A tryptophan on a β-strand, with a histidine next to it and a helix nearby, marks the site studied here on a lumazine-binding protein from Helicobacter. The binder is a 75-residue helical miniprotein, and every mutation below is made in it. All structures and binding effects are computed estimates that experiments would have to confirm.

Target sequence: MSKCKNLKRRGFLKTSVKIAGVLAFGSTPNCFASYNKIKGEKMTKISEYEAIIQVIQTYLEGSNQGKSEIVKQAFAKDAIMQGTNKDGSLVSGSIENLYKVLDESGEAKDTKSRIDVLYVDESIASVRVIIENWHGLNFTDLHQLFKSNGKWKIVAKAYHTY

Starting binder: QRQRRQSLAEMRRELQELQQRFQSGDEGLDKDEARRAIKRMLRELKANPSSENQEERTEIQQQAIQLLMQLAQPQ

Folding the sequences together gives this model.
């Protein structure tokens, strides 16, 4: 019994109206309707910039609150982080290292930040973030983002501490 | 019964000692205990705000956060 299909009566849906062509009673599959929705998933370029900025804003909000559970929403599960302290010493490893620090640092008040999307192309993006007065420290971040399954996530963070 | 607060000088000294032990590769350094000590310092600074010695308090906060960043790394 095939499914995606239609029926009956009525009307030929050709009327284009139809898109919807699954129609026989719908059984299961919503597969071509799903395909239509997936096909409509391509976002405009402006919408991609907005989505990327929101990911970075989630990172900044969670970092300012000292809440790793918020920041985790912005990062890919296996994201990496590398940066330097003011004395030039290296920090490197899994993004989990940031989550540990956030859970211990507490809230940072009066932080200021600036987000600059450097470019976006299909599934990749680069963003620079300037952060002032996060627990008295200043940073410049570079974030690489990747879009997978319709969602942007940060996959690598590099930073410099001033 | 209330515990005595660490002074700023004591915090700075403890942070310097922990940092030196970490940088020298001291195998006796318990990173979890170090992180707990630093977390207590940060909590004390936030719980006892003061406009006096604000520059020194900020420097201690900066040092504490940066050491937490280093201690968070696996060995």

## Variant 1: position 69

Would Met69Phe make a stronger or a weaker candidate than the starting binder? Stronger, the prediction suggests. In the binder's third helix, methionine touches the target's Val101 and Trp134. Phenylalanine keeps both and adds Met81, Val91, Leu98 and Tyr159, so its ring probably fills this hydrophobic pocket more completely. This becomes the working design.

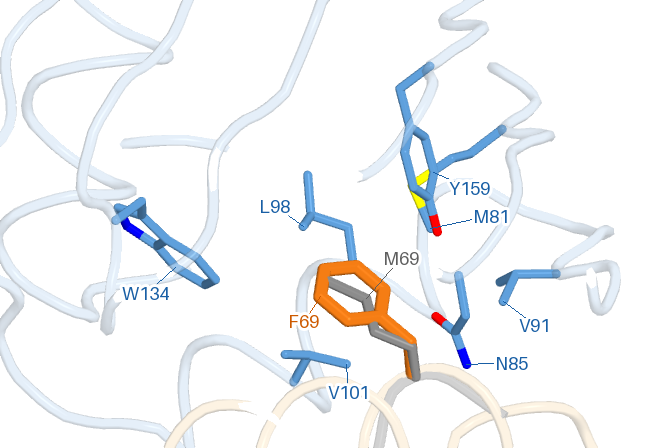
Met69Phe near Val101 and Trp134, with the old side chain gray, the new one orange and target residues blue. Each close-up shows one of several predicted models, with close polar atoms joined by dashes; the description keeps to bonds found in a majority of the models.

## Variant 2: positions 65 and 72

Do Ile65Ser and Ala72Trp hurt binding? Yes, severely, as computed. Ile65 lies against the target's Ser105, Trp134, His135 and Leu137, and Ala72 against Asn97 and Lys100. The variant cannot be placed reliably, so its contacts are unknown. Lost hydrophobic contact at 65 or crowding at 72 could be responsible.

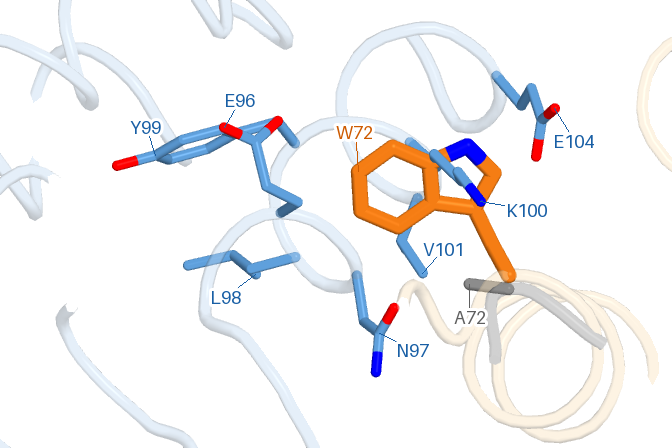
Ala72Trp, laid onto the earlier design's pose, near Asn97 and Lys100.

## Variant 3: position 69

Is the binder worse than the working design after Phe69Arg? Yes, it is predicted to bind far worse. Arginine hydrogen-bonds to the target's Asn85 and Thr161 and touches Phe139, but of the ring's partners it keeps only Val101. Polar bonds apparently cannot repay putting a charge in a hydrophobic pocket.

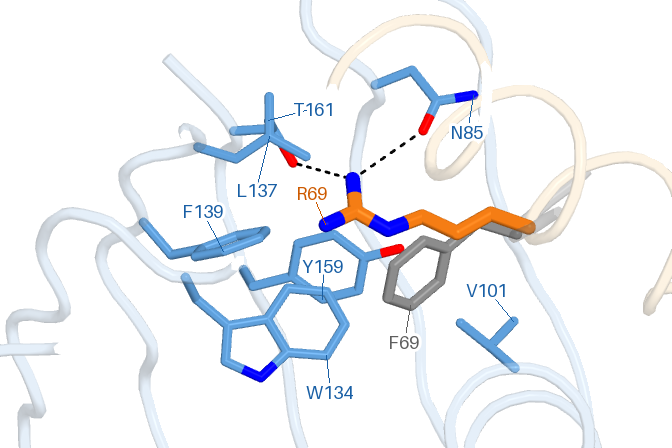
Phe69Arg among Asn85, Val101, Phe139 and Thr161.

## Variant 4: position 73

Is binding lost with Gln73Lys? No, the model has it preserved. Just past the third helix, glutamine and lysine alike only graze the target around Ser92 and Asn97, so little seems to be at stake. The working design keeps Gln73.

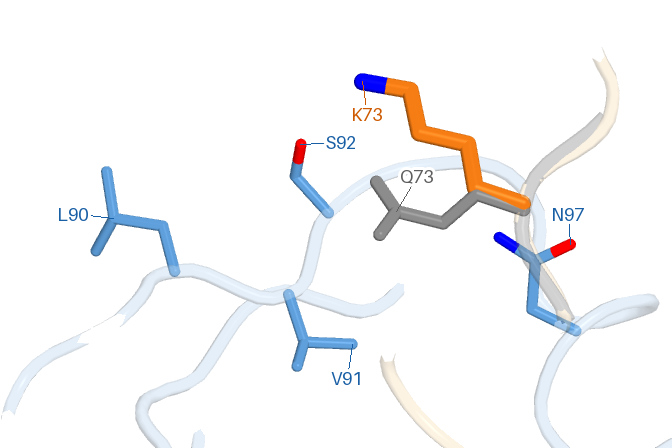
Gln73Lys near Ser92 and Asn97.

## Variant 5: position 65

Is Ile65Ser alone a gain, a loss or neutral? A large predicted loss, again with no dependable pose. Serine is probably too small and polar to cover the target's Trp134, His135 and Leu137. This mutation suffices to account for variant 2, leaving the effect of Ala72Trp unknown.

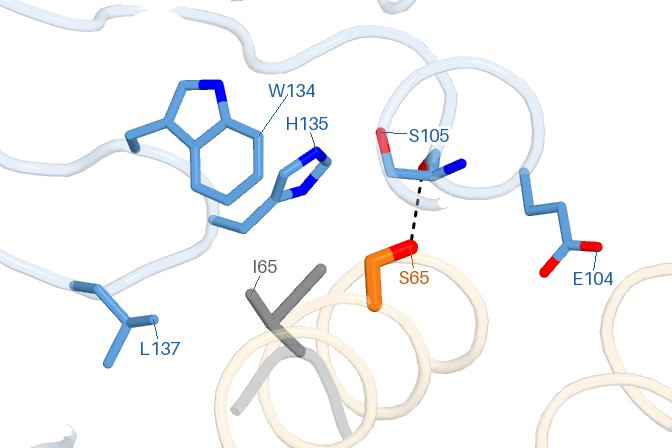
Ile65Ser beside Trp134, His135 and Leu137.

## Variant 6: positions 65 and 70

Good or bad for binding: Ile65Val with Gln70Leu? Good, by the calculation. Valine gives up the target's Ser105 but still covers Trp134, His135 and Leu137 with a nonpolar side chain. Leu70 rests against Ser89 where glutamine made a hydrogen bond. In the binder's first helix, Gln19 and Gln23 gain hydrogen bonds to Asp87 and Ser89, respectively. The credit cannot be divided, and both mutations join the working design.

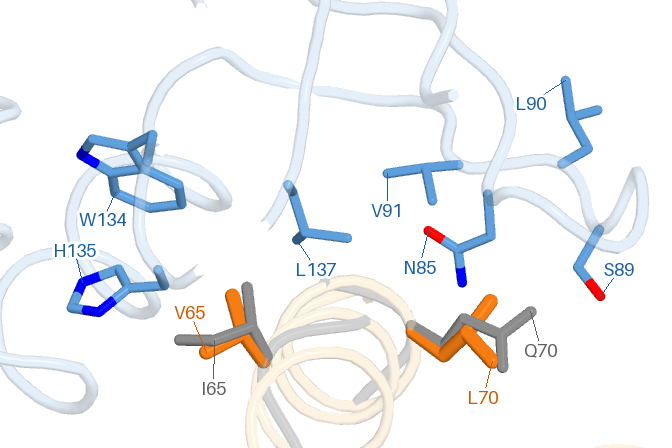
Ile65Val and Gln70Leu, with Ser89, Trp134, His135 and Leu137.

## Variant 7: positions 42 and 69

Would Leu42Ala with Phe69Leu be a stronger or a weaker candidate? Weaker, the model suggests. In the binder's second helix, alanine loses leucine's contact with the target's Ser105. Leu69 reaches only Val91 and Val101 in the pocket. Both mutations remove hydrophobic bulk, and either could carry the cost.

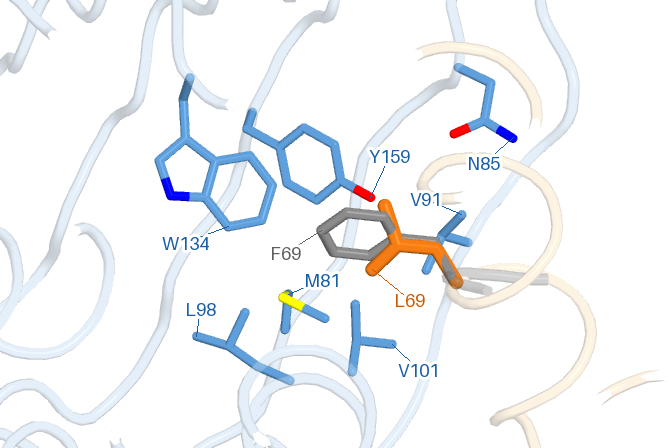
Phe69Leu among Val91, Val101 and Trp134.

## Variant 8: positions 69 and 72

Do Phe69Leu and Ala72Leu hurt binding? No, predicted binding is essentially unchanged. Leu69 again makes the reduced set of pocket contacts, while Leu72 touches the target's Asn97 and Lys100 without alanine's backbone hydrogen bond. Either Leu72 compensates, or Phe69Leu costs little and variant 7 suffers mainly from Leu42Ala. Neither mutation is kept.

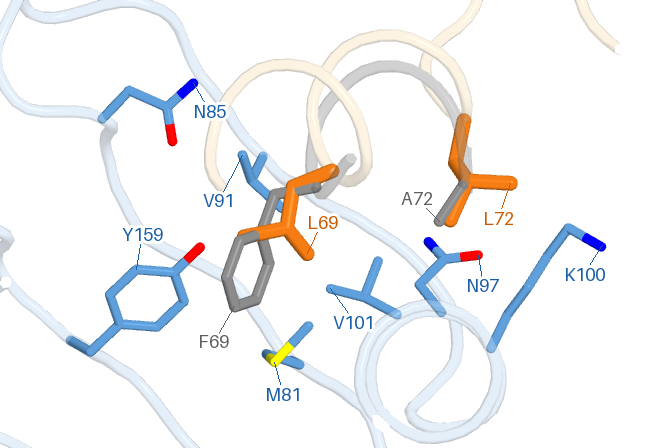
Phe69Leu and Ala72Leu, with Val91, Asn97, Lys100 and Val101.

## Variant 9: position 66

Is the binder worse after Gln66His? Yes, it is expected to bind worse. Gln66, in the third helix, lies along the target's Asn85, Lys86 and Leu137. Its backbone hydrogen-bonds to Asn85, and its side chain to the backbone of Lys86. Histidine still touches Asn85 and finds a hydrogen bond to Asp87, which apparently does not replace the rest.

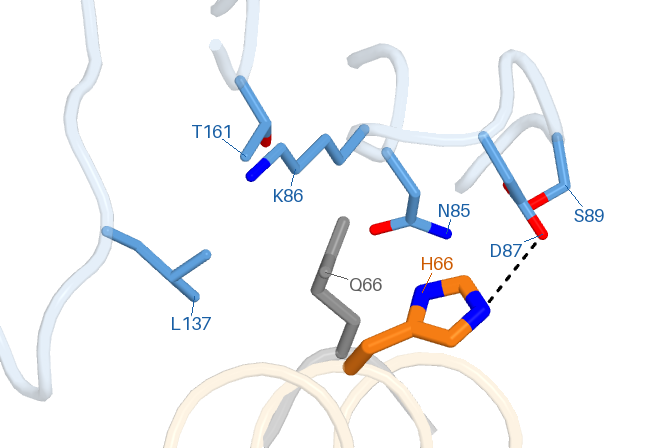
Gln66His beside Asn85, Lys86 and Asp87.

## Variant 10: position 66

Is binding lost with Gln66Ile? Yes, computed binding declines. Isoleucine touches the target's Asn85 and Leu137 but loses both hydrogen bonds, and the binder's Phe69 slips from Val91 and Tyr159. Together with variant 9, this suggests that the loop around Lys86 prefers a flexible, polar partner.

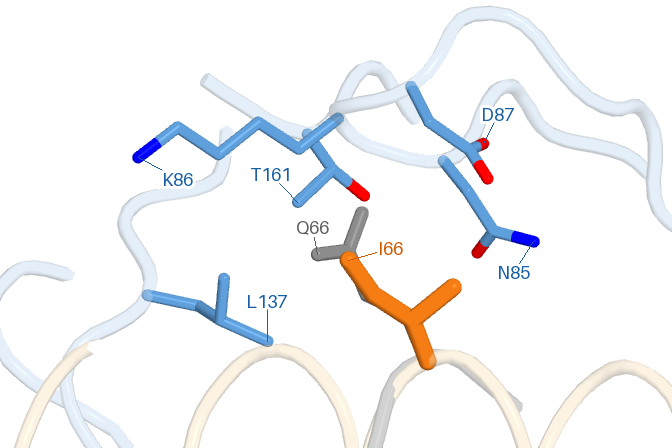
Gln66Ile beside Asn85, Lys86 and Leu137.

## Variant 11: positions 70 and 73

Gain, loss or neutral: Leu70Ala with Gln73Glu? A predicted loss. Alanine no longer reaches the target's Ser89. Glutamate keeps the hydrogen bond to the Ser92 backbone that Gln73 makes in the current working design, but leaves Val91. The binder's Gln19, Gln23 and Gln66 also each lose a hydrogen bond, suggesting that this edge loosens, though neither mutation is isolated.

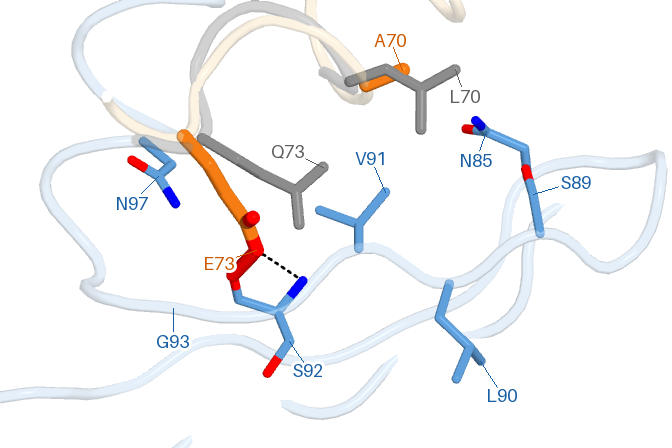
Leu70Ala and Gln73Glu, with Ser89, Val91 and Ser92.

## Variant 12: positions 35 and 70

Good or bad for binding: Arg35Ile with Leu70Arg? Bad, as modelled. Ile35, in the second helix, still touches the target's Glu104, but the salt bridge passes to the binder's Lys39. Arg70 trades contact with Ser89 for a salt bridge to Asp87, and the same three glutamines lose hydrogen bonds. The new charge pairs apparently do not offset the losses.

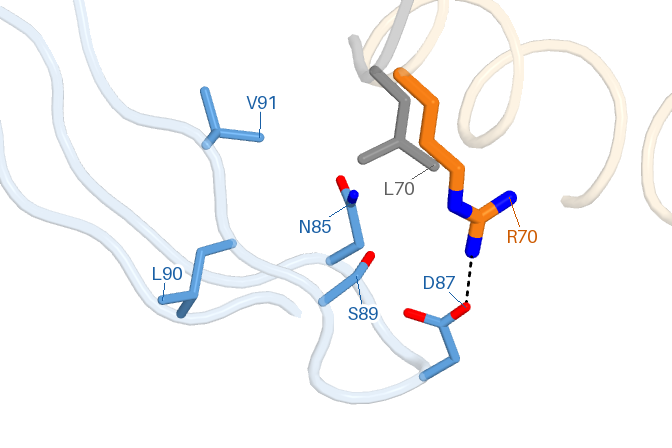
Leu70Arg near Asp87 and Ser89.

## Variant 13: position 68

Would Leu68Asn be a stronger or a weaker candidate? Far weaker, by prediction. From the third helix, leucine covers Val101, Glu104 and Ser105 on the target's helix. Asparagine offers only a hydrogen bond to Glu104, and the binder's Val65 loses Leu137. Nonpolar coverage seems to matter much more here than a polar bond.

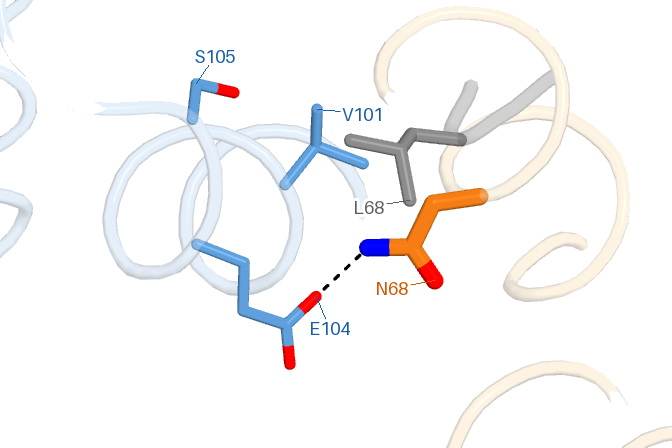
Leu68Asn facing Val101, Glu104 and Ser105.

## Variant 14: position 35

Does Arg35Glu hurt binding? No, the estimate is essentially unchanged. Arginine forms a salt bridge with the target's Glu104. Glutamate pairs with Lys100 instead, while sitting near the like charge of Glu104. With both charges on offer, either sign seems to find a partner. Arg35 stays.

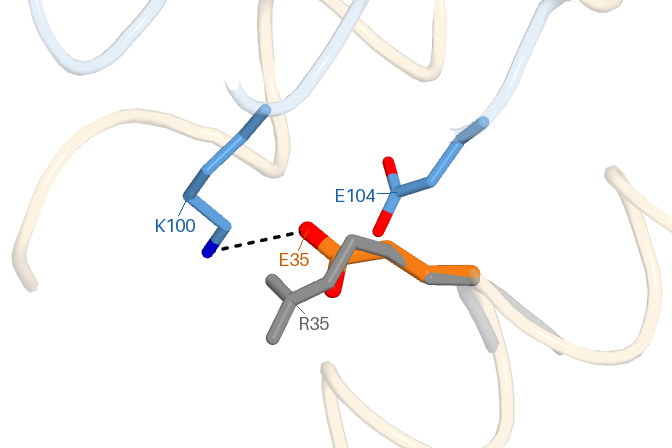
Arg35Glu near Lys100 and Glu104.

## Variant 15: positions 61 and 70

Is the binder worse after Gln61Thr and Leu70Phe? Yes, it is predicted to bind worse. Both third-helix positions keep their target partners, His135 for 61 and Ser89 for 70. The binder's Gln23 loses its hydrogen bond to Ser89, but that also happens in variant 14 at no evident cost. The contacts leave this result unexplained.

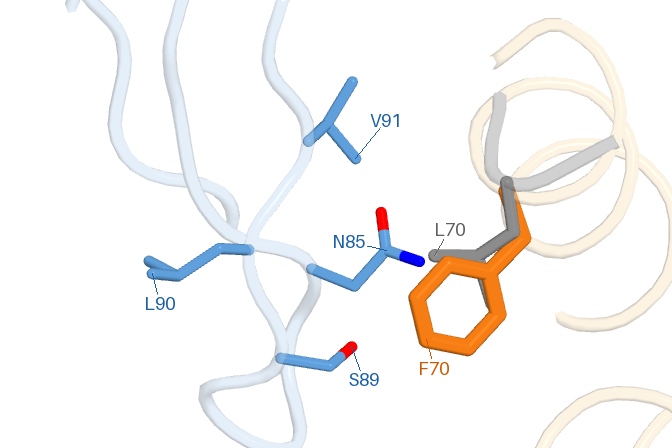
Leu70Phe near Ser89 and Val91.

## Variant 16: positions 24, 42 and 66

Is binding lost with Ser24Ala, Leu42Phe and Gln66Glu? No, the calculation shows a gain. Position 24, in the first helix, has no lasting target contact before or after. Phe42 keeps the target's Ser105 and adds His135. Glu66 preserves glutamine's contacts and hydrogen bonds, and its charge may suit Lys86. Although Gln19 and Gln23 lose their hydrogen bonds, the set succeeds as a whole, with no mutation isolated. All three join the working design.

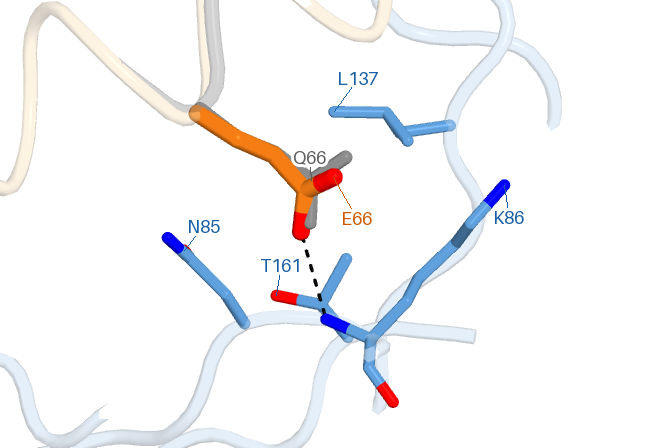
Gln66Glu beside Asn85, Lys86 and Leu137.

## Variant 17: positions 19, 40 and 46

Gain, loss or neutral: Gln19Arg, Arg40Asn and Lys46Arg? Neutral, as computed. Position 19 loses a glancing contact with the target's Asp87, and position 40 stays out of the interface. In the second helix, Arg46 newly touches Gly106 and hydrogen-bonds to the Ser105 backbone, while Phe69 loses Trp134. These changes may be minor or may cancel, and none is kept.

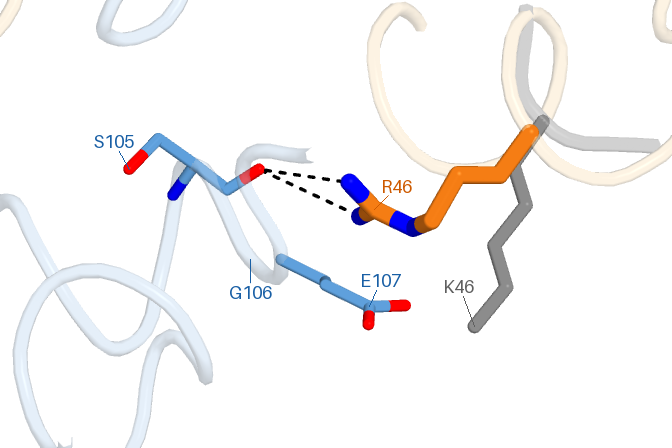
Lys46Arg near Ser105 and Gly106.

## Variant 18: positions 39 and 66

Good or bad for binding: Lys39Leu with Glu66Val? Bad, the model indicates. Leu39 touches the target's Glu104 as lysine does, though without a complementary charge. Val66 retains only contact with Asn85 and loses both hydrogen bonds, and Phe69 leaves Trp134. The resemblance to Gln66Ile makes position 66 the likelier cause.

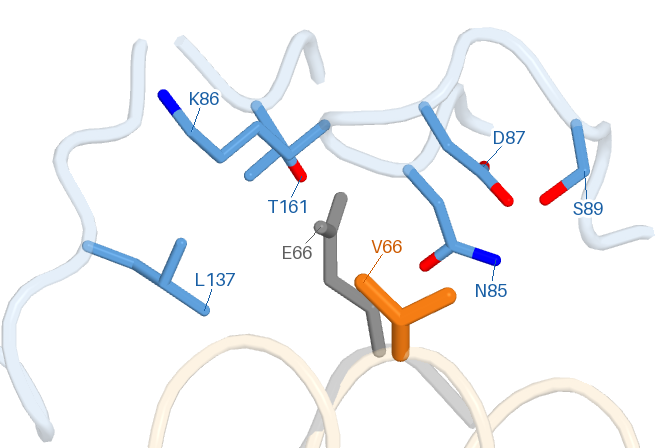
Glu66Val beside Asn85, Lys86 and Leu137.

## Variant 19: positions 66 and 68

Would Glu66Phe with Leu68Gly be a stronger or a weaker candidate? Weaker, it is predicted. Phe66 lies against the target's Asn85, Lys86 and Leu137 without hydrogen-bonding. Gly68 only brushes Val101 and Glu104 and may destabilize its own helix, while the binder's Ala72 loses Lys100. Either mutation could be responsible.

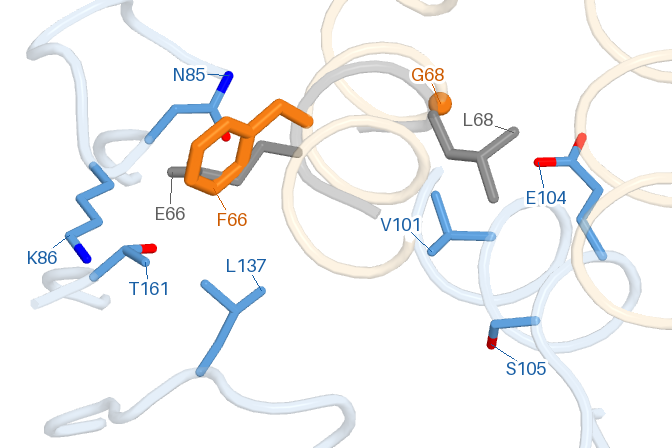
Glu66Phe and Leu68Gly, with Asn85, Lys86, Val101 and Glu104.

## What the predictions favor

The best design is variant 16, which carries Ser24Ala, Leu42Phe, Ile65Val, Gln66Glu, Met69Phe and Gln70Leu. It is predicted to bind far better than the starting binder, with a confidently modelled interface.

Final binder: QRQRRQSLAEMRRELQELQQRFQAGDEGLDKDEARRAIKRMFRELKANPSSENQEERTEIQQQAVELLFLLAQPQ

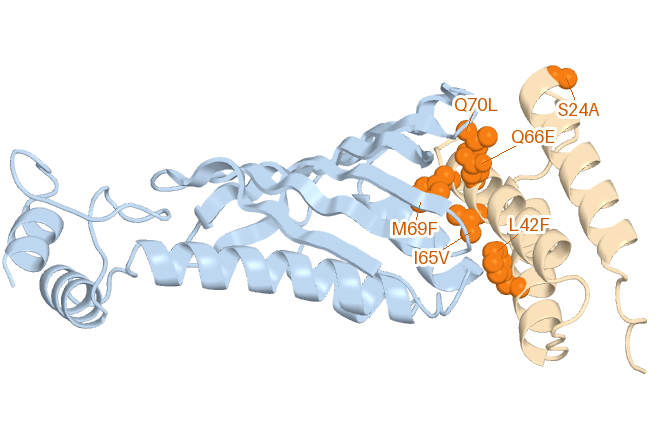
The final complex, with the target pale blue, the binder pale orange and side chains that differ from the start as orange spheres.

The predictions favor a hydrophobic face on the binder's third helix. Phenylalanine at 69 suits the target pocket lined by Met81, Val91, Leu98, Val101 and Trp134, with leucine tolerated alongside Leu72. Valine or isoleucine at 65 covers Trp134, His135 and Leu137, and leucine at 68 covers the target's helix.

Around this core, they favor glutamine or glutamate at 66 to hydrogen-bond with the backbone of the target's Lys86. Leucine at 70 and a bulky nonpolar residue at 42 also belong to the better designs, though neither is tested alone. Position 35 accepts either charge, and 73 accepts lysine as well as glutamine.

The things to avoid are serine at 65, asparagine at 68 and arginine at 69, followed by histidine or nonpolar residues at 66. In these models, new polar bonds do not make up for lost hydrophobic contact in the core.